The target was alpha-latrotoxin associated low molecular weight protein 2 from Latrodectus geometricus.

Target sequence: EDTLDPAEYGCPSDVDMAELTEKNEVCLRCEDFHKEGVAFTLCKTNCFTTEYYKNCVKDLEEAGKETEE

Starting binder sequence: LSARERLRLRLRREHSGMIAGLKRQVRAKRAQVLPGSKKSKRLTKALSLLDAMAQNVREVAASDMSSKMARRELEEIIDVARRIVRKTFHKVDH

The two are predicted to dock like this:
């Protein structure tokens, strides 16, 4: 199944599916980054509007800068 | 307060209390292990994750989503929190 269900993310049914897909990928990378299975749930809550999601983006950006050296 | 607002306050109070109870269990367990140990660090990480879950509870309770969806998301958060505590205690005891 390649179509995400907005309801599973706490998103309205008319959410931009491209944005949903992109943010879902952020949360998957965040889970891998922290090596913590629950990070995905914390990241996706309330349609990706939580402080945890914002921190995930920050963590991934900082990790990307370190690998660019 | 509207009926919706009263429900949201009740949901916030209830689910935040469940997380606080889990935090008390983790702190009690941490008091039984050597400060600075690997076991102590695992328990401290669990507390940090529970704090993150408590913040998500507050944000869901304050959100614009329907109360049915909010209840579902809050229940998922609590299920996840219980799993974290269970897994962490297993690693510390094992």
């Amino acid at each position: 199944e390649d179509t995400l269900d907005p309801a599973e993310y706490g998103c309205p049914s008319d959410v931009d599916m491209a944005e949903l897909t992109e943010k879902n990928e952020v949360c998957l990378r965040c889970e891998d980054f922290h090596k913590e299975g629950v990070a995905f749930t914390l990241c996706k809550t309330n349609c990706f509007t939580t402080e945890y999601y914002k921190n995930c983006v920050k963590d991934l950006e900082e990790a990307g800068k370190e690998t660019e050296e | 307060l509207s009926a919706r607002e009263r429900l949201r306050l009740r949901l916030r109070r209830e689910h935040s209390g469940m997380i606080a109870g889990l935090k008390r269990q983790v702190r009690a367990k941490r008091a039984q292990v050597l400060p600075g140990s690997k076991k102590s660090k695992r328990l401290t990480k669990a507390l940090s994750l529970l704090d993150a879950m408590a913040q998500n509870v507050r944000e869901v309770a304050a959100s614009d989503m329907s109360s049915k969806m909010a209840r579902r998301e809050l229940e998922e958060i609590i299920d996840v929190a219980r799993r974290i505590v269970r897994k962490t205690f297993h690693k510390v005891d094992h």

All structures and effects on binding described here were computed, not measured, and are best read as plausible estimates.

## Mutant 1: position 53

Changing the binder's methionine 53 to phenylalanine was predicted to be tolerated, and the starting design remained the running best. Met53, on the binder's second helix, lay against the target's Val38 and Leu42, and the aromatic ring met the same residues. This nonpolar patch apparently accepted either hydrophobic side chain.

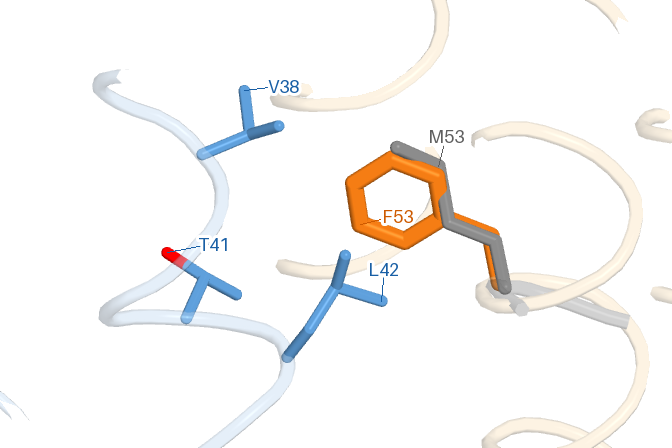
Methionine 53 to phenylalanine, with the old side chain in gray, the new one in orange, and target Val38, Thr41 and Leu42 in blue. In every panel, a dashed line is a polar contact in that particular model; a bond that most other predictions lack is treated as absent in the text.

## Mutant 2: position 56

The mutation of asparagine 56 to leucine was predicted to impair binding and was not kept. From the second helix, Asn56 had hydrogen bonded to the target's Thr45 and the backbone of Leu42 while resting against Thr45 and Thr50. The mutant could not be placed reliably on the target. Leucine is similar in size but its side chain cannot form hydrogen bonds, which suggested that the amide mattered.

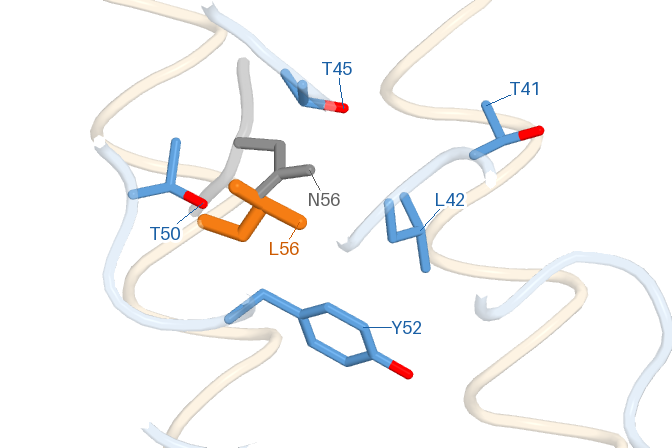
Asparagine 56 to leucine, beside target Leu42, Thr45 and Thr50.

## Mutant 3: position 56

Mutating asparagine 56 to tyrosine was also predicted to be damaging, and the binding arrangement became uncertain. Tyrosine can form hydrogen bonds, but its hydroxyl sits at the far end of a large ring, probably too far out to reproduce the amide's bonds to target Leu42 and Thr45. Asn56 stayed.

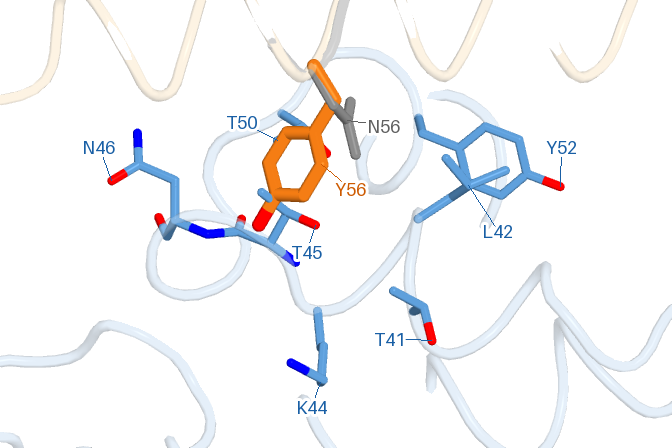
Asparagine 56 to tyrosine, overlaid on the earlier design's pose near target Leu42, Thr45, Asn46 and Thr50.

## Mutant 4: position 80

On the binder's third helix, valine 80 to phenylalanine was predicted to be harmful and was set aside. Val80 had nestled against the target's Val38 and Thr41, whereas the mutant gave no dependable model of the complex. Both side chains are hydrophobic, so a lack of room for the ring was the likelier cause.

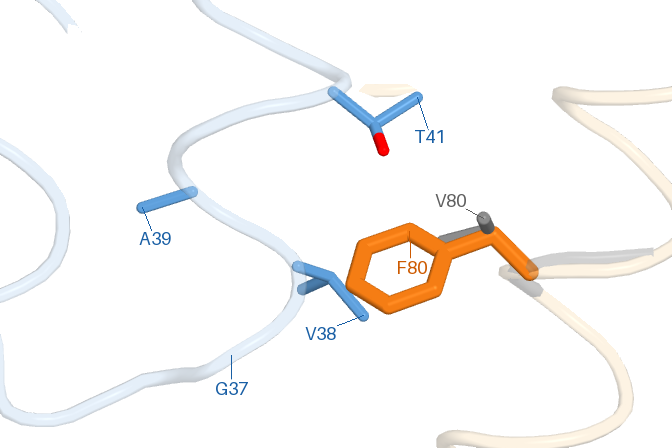
Valine 80 to phenylalanine, superimposed on the earlier design's pose beside target Val38 and Thr41.

## Mutant 5: position 59

The change of glutamate 59 to serine was predicted to be harmless, though it did not displace the running best. Glu59, on the second helix, had touched target Thr50 and hydrogen bonded to the backbone of Glu51. Ser59 instead bonded to target Asn46 through both its backbone and its side chain. One set of polar contacts may have compensated for the other.

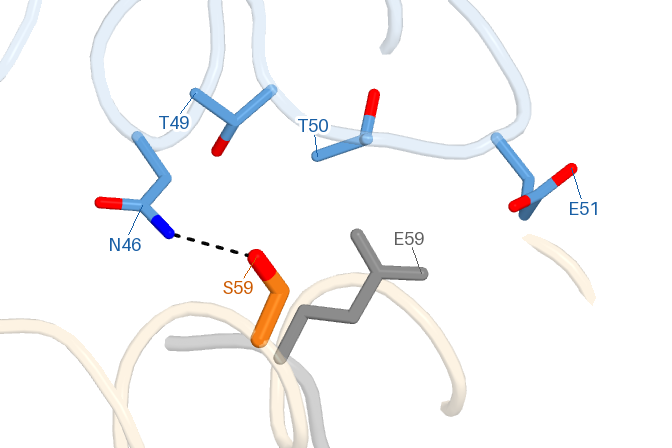
Glutamate 59 to serine, with target Asn46, Thr49, Thr50 and Glu51.

## Mutant 6: position 52

Binding was predicted to suffer from the mutation of alanine 52 to glutamate, so alanine was retained. Its methyl group, on the second helix, had fitted against the target's Leu42 and Tyr52. With glutamate, the binder's position was poorly defined. A longer, charged side chain would plausibly crowd this largely nonpolar spot and lose favorable contact with water.

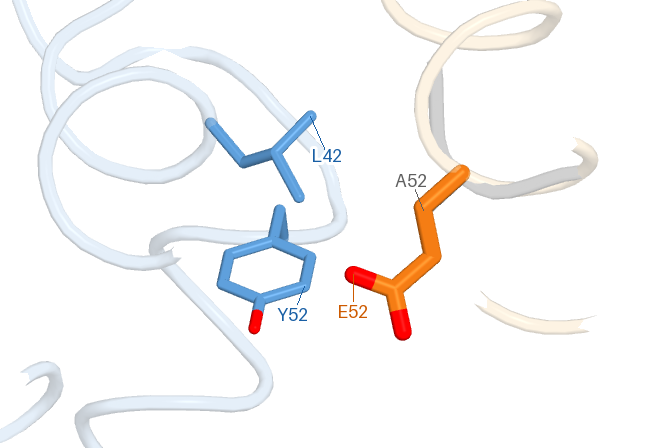
Alanine 52 to glutamate, overlaid on the earlier design's pose next to target Leu42 and Tyr52.

## Mutant 7: position 73

Changing glutamate 73 to phenylalanine was predicted to be damaging, and the mutation was dropped. Glu73 had reached from the third helix to hydrogen bond with the target backbone at Gly10 and Asn46, both in loops. No trustworthy placement emerged for the mutant, perhaps because a phenyl ring offered those backbone groups no polar partner.

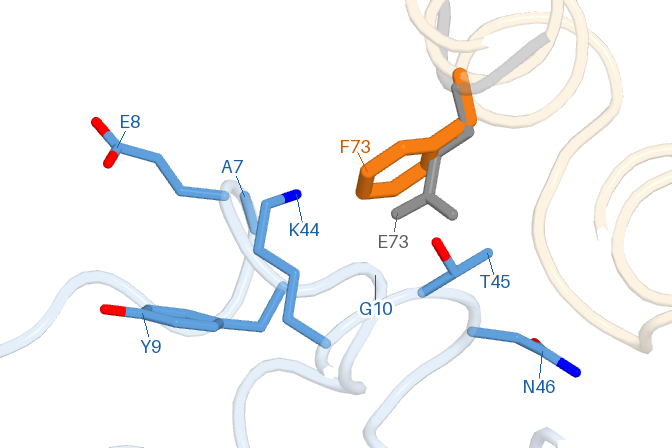
Glutamate 73 to phenylalanine, set on the earlier design's pose near target Gly10, Lys44 and Asn46.

## Mutant 8: position 84

The mutation of isoleucine 84 to leucine was predicted to improve binding greatly, and this mutant became the running best. Both side chains, on the third helix, leaned on target Val38, so the contacts alone did not explain the gain. Leucine branches farther from the backbone and generally favors helices more than isoleucine does. It may have fitted Val38 better or steadied the helix.

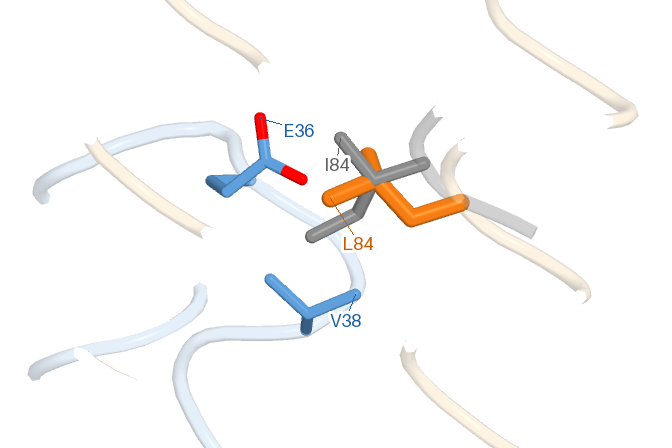
Isoleucine 84 to leucine, beside target Glu36 and Val38.

## Mutant 9: position 56

In the binder carrying Leu84, asparagine 56 to glycine was predicted to be severely harmful and was discarded. Glycine removed the side chain that had bonded to target Leu42 and Thr45, and the complex could no longer be modelled with confidence. Added bulk could not be blamed here, which pointed again to the lost amide, although glycine may also have loosened the helix.

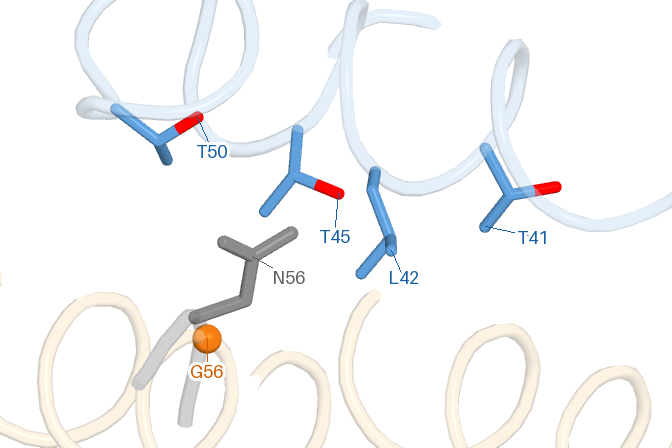
Asparagine 56 to glycine, with target Thr41, Leu42, Thr45 and Thr50.

## Mutant 10: position 77

Mutating isoleucine 77 to leucine was predicted to be advantageous, and Leu77 joined Leu84 in the running best. On the third helix, Ile77 had only grazed target Thr45, and Leu77 made similarly faint contact with Thr41 and Thr45. Such light contacts hardly accounted for the result. A more stable helix or better packing within the binder was a possible cause.

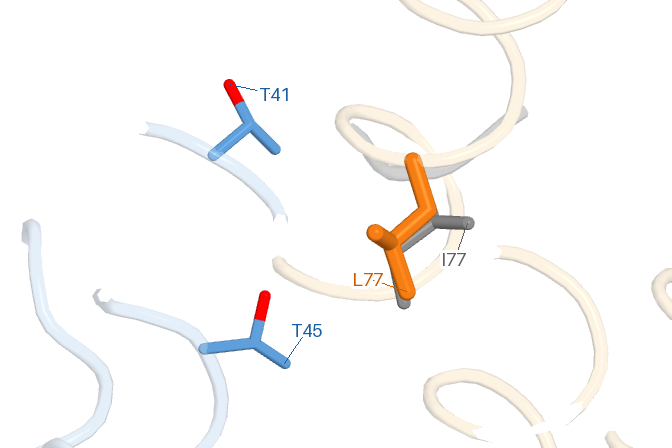
Isoleucine 77 to leucine, near target Thr41 and Thr45.

## Mutant 11: position 73

The change of glutamate 73 to tyrosine was predicted to impair binding sharply and was not carried forward. In the running best, Glu73 lay against target Gly10 and hydrogen bonded to the backbone of Asn46. The mutant had no well-defined position on the target. Together with the phenylalanine result, this suggested that an aromatic ring fitted poorly here, even with a hydroxyl attached.

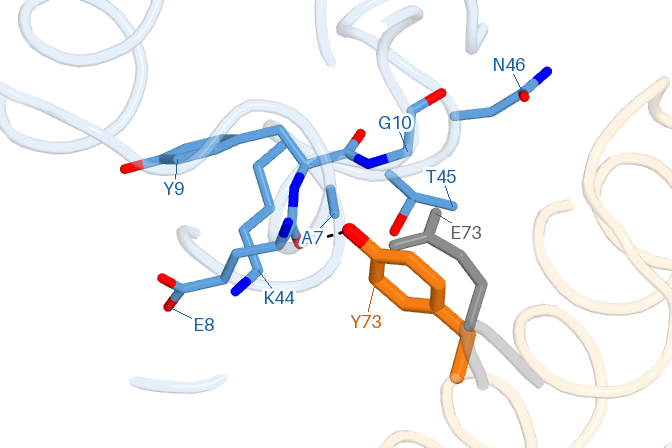
Glutamate 73 to tyrosine, near target Ala7, Gly10 and Asn46.

## Mutant 12: position 73

Changing glutamate 73 to glutamine was predicted to be tolerated, leaving the running best as it was. Gln73 preserved both the contact with target Gly10 and the hydrogen bond to the Asn46 backbone. Since glutamine is nearly the same shape but neutral, shape and hydrogen bonding seemed to matter more than charge.

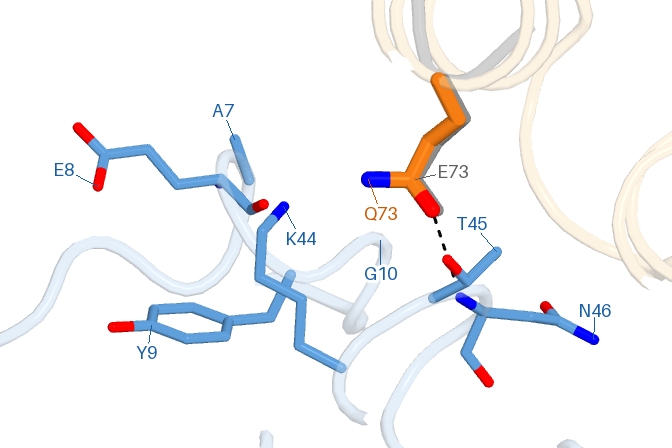
Glutamate 73 to glutamine, near target Ala7, Gly10 and Asn46.

## Mutant 13: position 49

On the second helix, leucine 49 to valine was predicted to be harmful, and leucine stayed. Leu49 had pressed against target Glu36 and Val38, but the shorter valine only brushed these and Leu42. New packing elsewhere, of binder Ala52 on target Tyr52 and binder Asn56 on target Leu42, apparently did not make up for the lost reach.

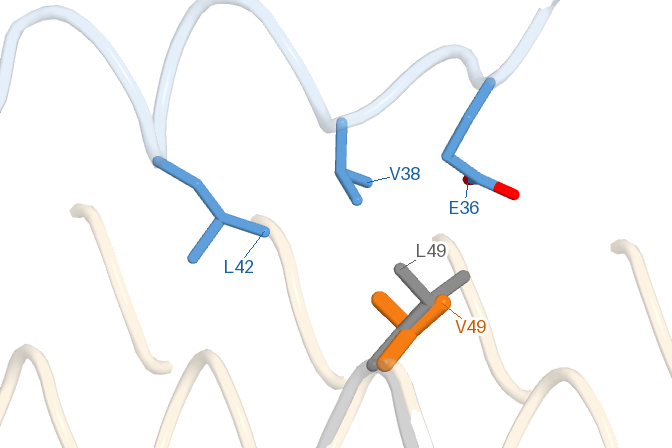
Leucine 49 to valine, with target Glu36, Val38 and Leu42.

## Mutant 14: position 72

The mutation of arginine 72 to histidine was predicted to be neutral and was not adopted. Arg72, on the third helix, had made only glancing contact with target Ala7, and His72 had no consistent partner on the target. There was probably little to lose at this peripheral position.

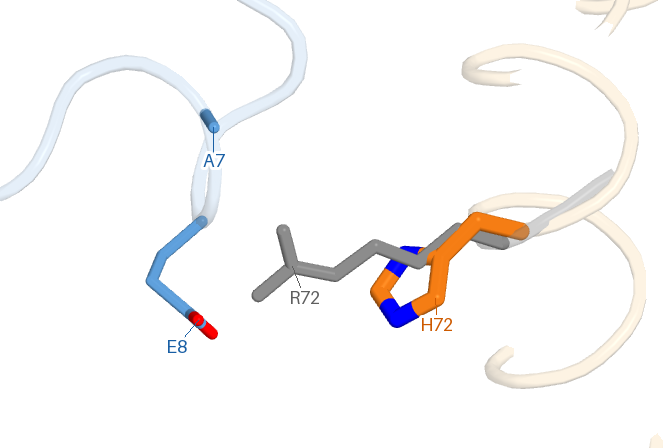
Arginine 72 to histidine, near target Ala7 and Glu8.

## Mutant 15: position 49

Mutating leucine 49 to tyrosine was predicted to be harmless, but the running best kept leucine. Tyr49 maintained the packing against target Glu36 and Val38, and binder Ala52 gained contact with target Tyr52. Set beside the valine mutant, this suggested that position 49 needed enough length to reach the target but could be aliphatic or aromatic.

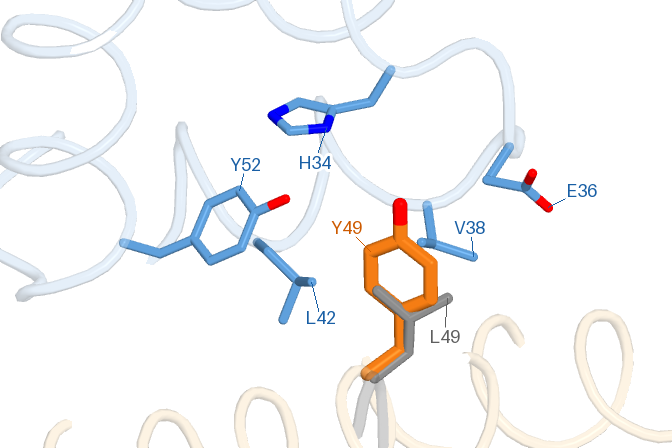
Leucine 49 to tyrosine, with target Glu36, Val38, Leu42 and Tyr52.

## Mutant 16: position 53

With Leu77 and Leu84 now in the binder, methionine 53 to phenylalanine was predicted to be helpful and entered the running best. Phe53 covered target Val38 and Leu42 as methionine had, while binder Ala52 gained contact with target Tyr52. That contact had also appeared in both position 49 mutants without a net benefit, so it was a weak explanation. The same mutation had been neutral in the starting design. Perhaps the leucines had subtly altered how the ring sat, though the contacts did not show this.

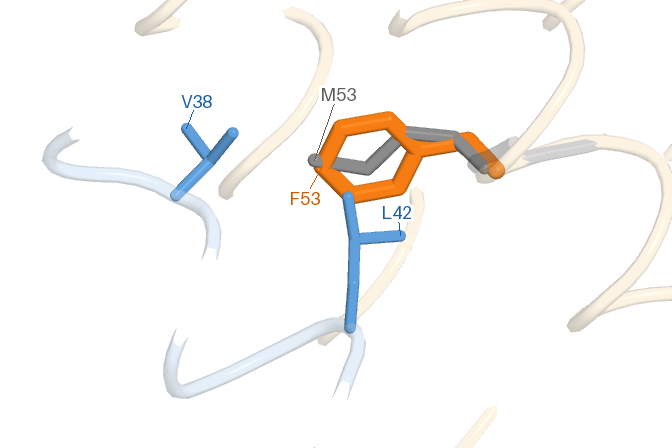
Methionine 53 to phenylalanine, beside target Val38 and Leu42.

## Mutant 17: position 59

The change of glutamate 59 to aspartate was predicted to be tolerated, and the running best was unchanged. The shorter side chain lost the hydrogen bond to the target's Glu51 backbone and merely skimmed Asn46 and Thr50. Binder Ala52 also lost its contact with target Tyr52. These interactions therefore appeared dispensable.

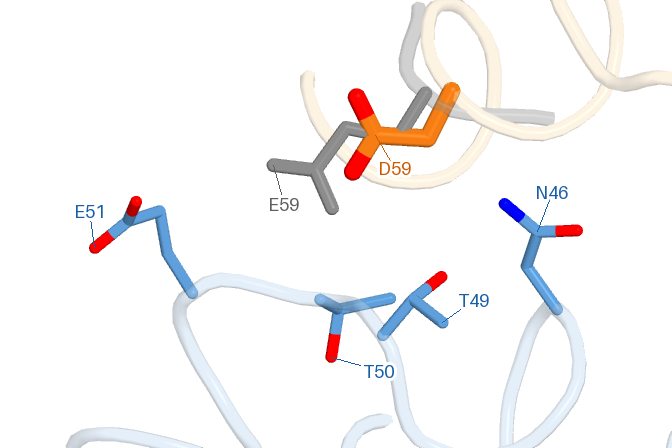
Glutamate 59 to aspartate, with target Asn46, Thr49, Thr50 and Glu51.

## Mutant 18: position 56

In the binder carrying Phe53, Leu77 and Leu84, asparagine 56 to tyrosine was predicted to be highly damaging and was rejected. Asn56 had still been bonded to target Thr45 and the Leu42 backbone, and with tyrosine the binder found no reliable seat. The gains elsewhere had seemingly not reduced its dependence on this small polar residue.

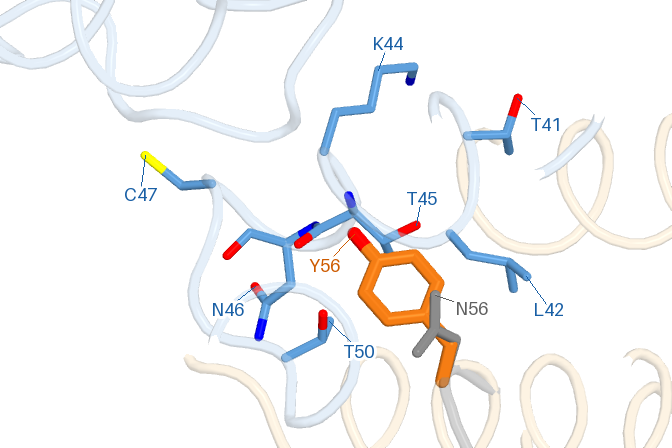
Asparagine 56 to tyrosine, overlaid on the earlier design's pose among target Leu42, Thr45, Asn46 and Thr50.

## Mutant 19: position 73

In the same background, glutamate 73 to glutamine was predicted to make little difference, and glutamate was retained. Glu73 had hydrogen bonded to the target backbone at Gly10 and Asn46. Gln73 kept the Asn46 bond and still lay against Gly10, while binder Glu76 gained contact with target Thr41. Neither the charge nor the bond to Gly10 appeared essential.

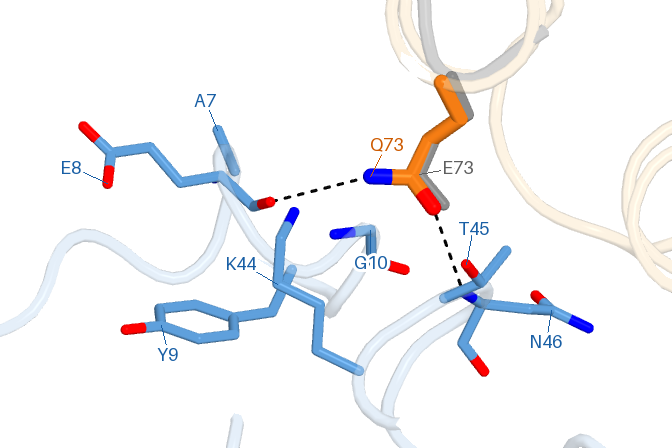
Glutamate 73 to glutamine, beside target Gly10, Lys44, Thr45 and Asn46.

## What the predictions favored

The best design overall combined isoleucine 84 to leucine, isoleucine 77 to leucine and methionine 53 to phenylalanine. It was predicted to bind far better than the starting design, and its interface was modelled with confidence.

Final binder sequence: LSARERLRLRLRREHSGMIAGLKRQVRAKRAQVLPGSKKSKRLTKALSLLDAFAQNVREVAASDMSSKMARRELEELIDVARRLVRKTFHKVDH

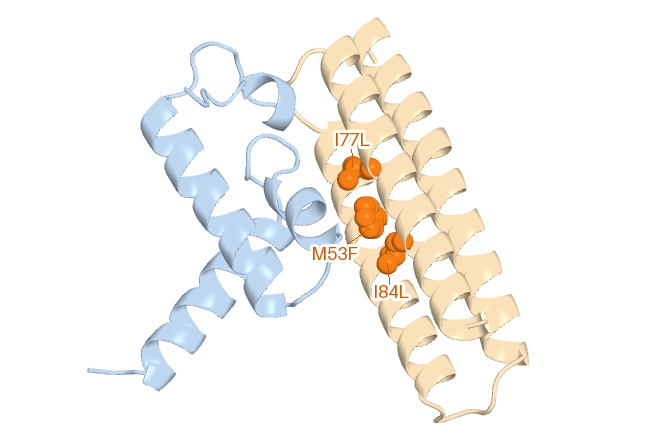
The final complex, with the target in pale blue, the binder in pale orange and the side chains that differ from the start as orange spheres.

The predictions favored a binder that covered the target's Val38 and Leu42 with hydrophobic side chains of suitable size. That meant leucine or tyrosine at binder position 49, alanine at 52, valine at 80 and leucine at 84. Leucine was also preferred at 77, despite little contact with the target, and phenylalanine was preferred at 53 once Leu77 and Leu84 were present.

Beside this patch, the predictions favored specific hydrogen bonds. Binder Asn56 engaged target Thr45 and the Leu42 backbone and accepted none of the replacements tried, while glutamate or glutamine at 73 engaged the target's Asn46 backbone. Binder positions 59 and 72 were more permissive. The final model also placed binder Met65 against target Asn46, binder Met69 against target Ala7 and Gly10, and binder Glu76 in a salt bridge with target Lys44, but no mutant tested their importance.

The choices to avoid in the binder, according to the predictions, were leucine, tyrosine or glycine at 56, an aromatic ring at 73, phenylalanine at 80, glutamate at 52 and a side chain as short as valine at 49.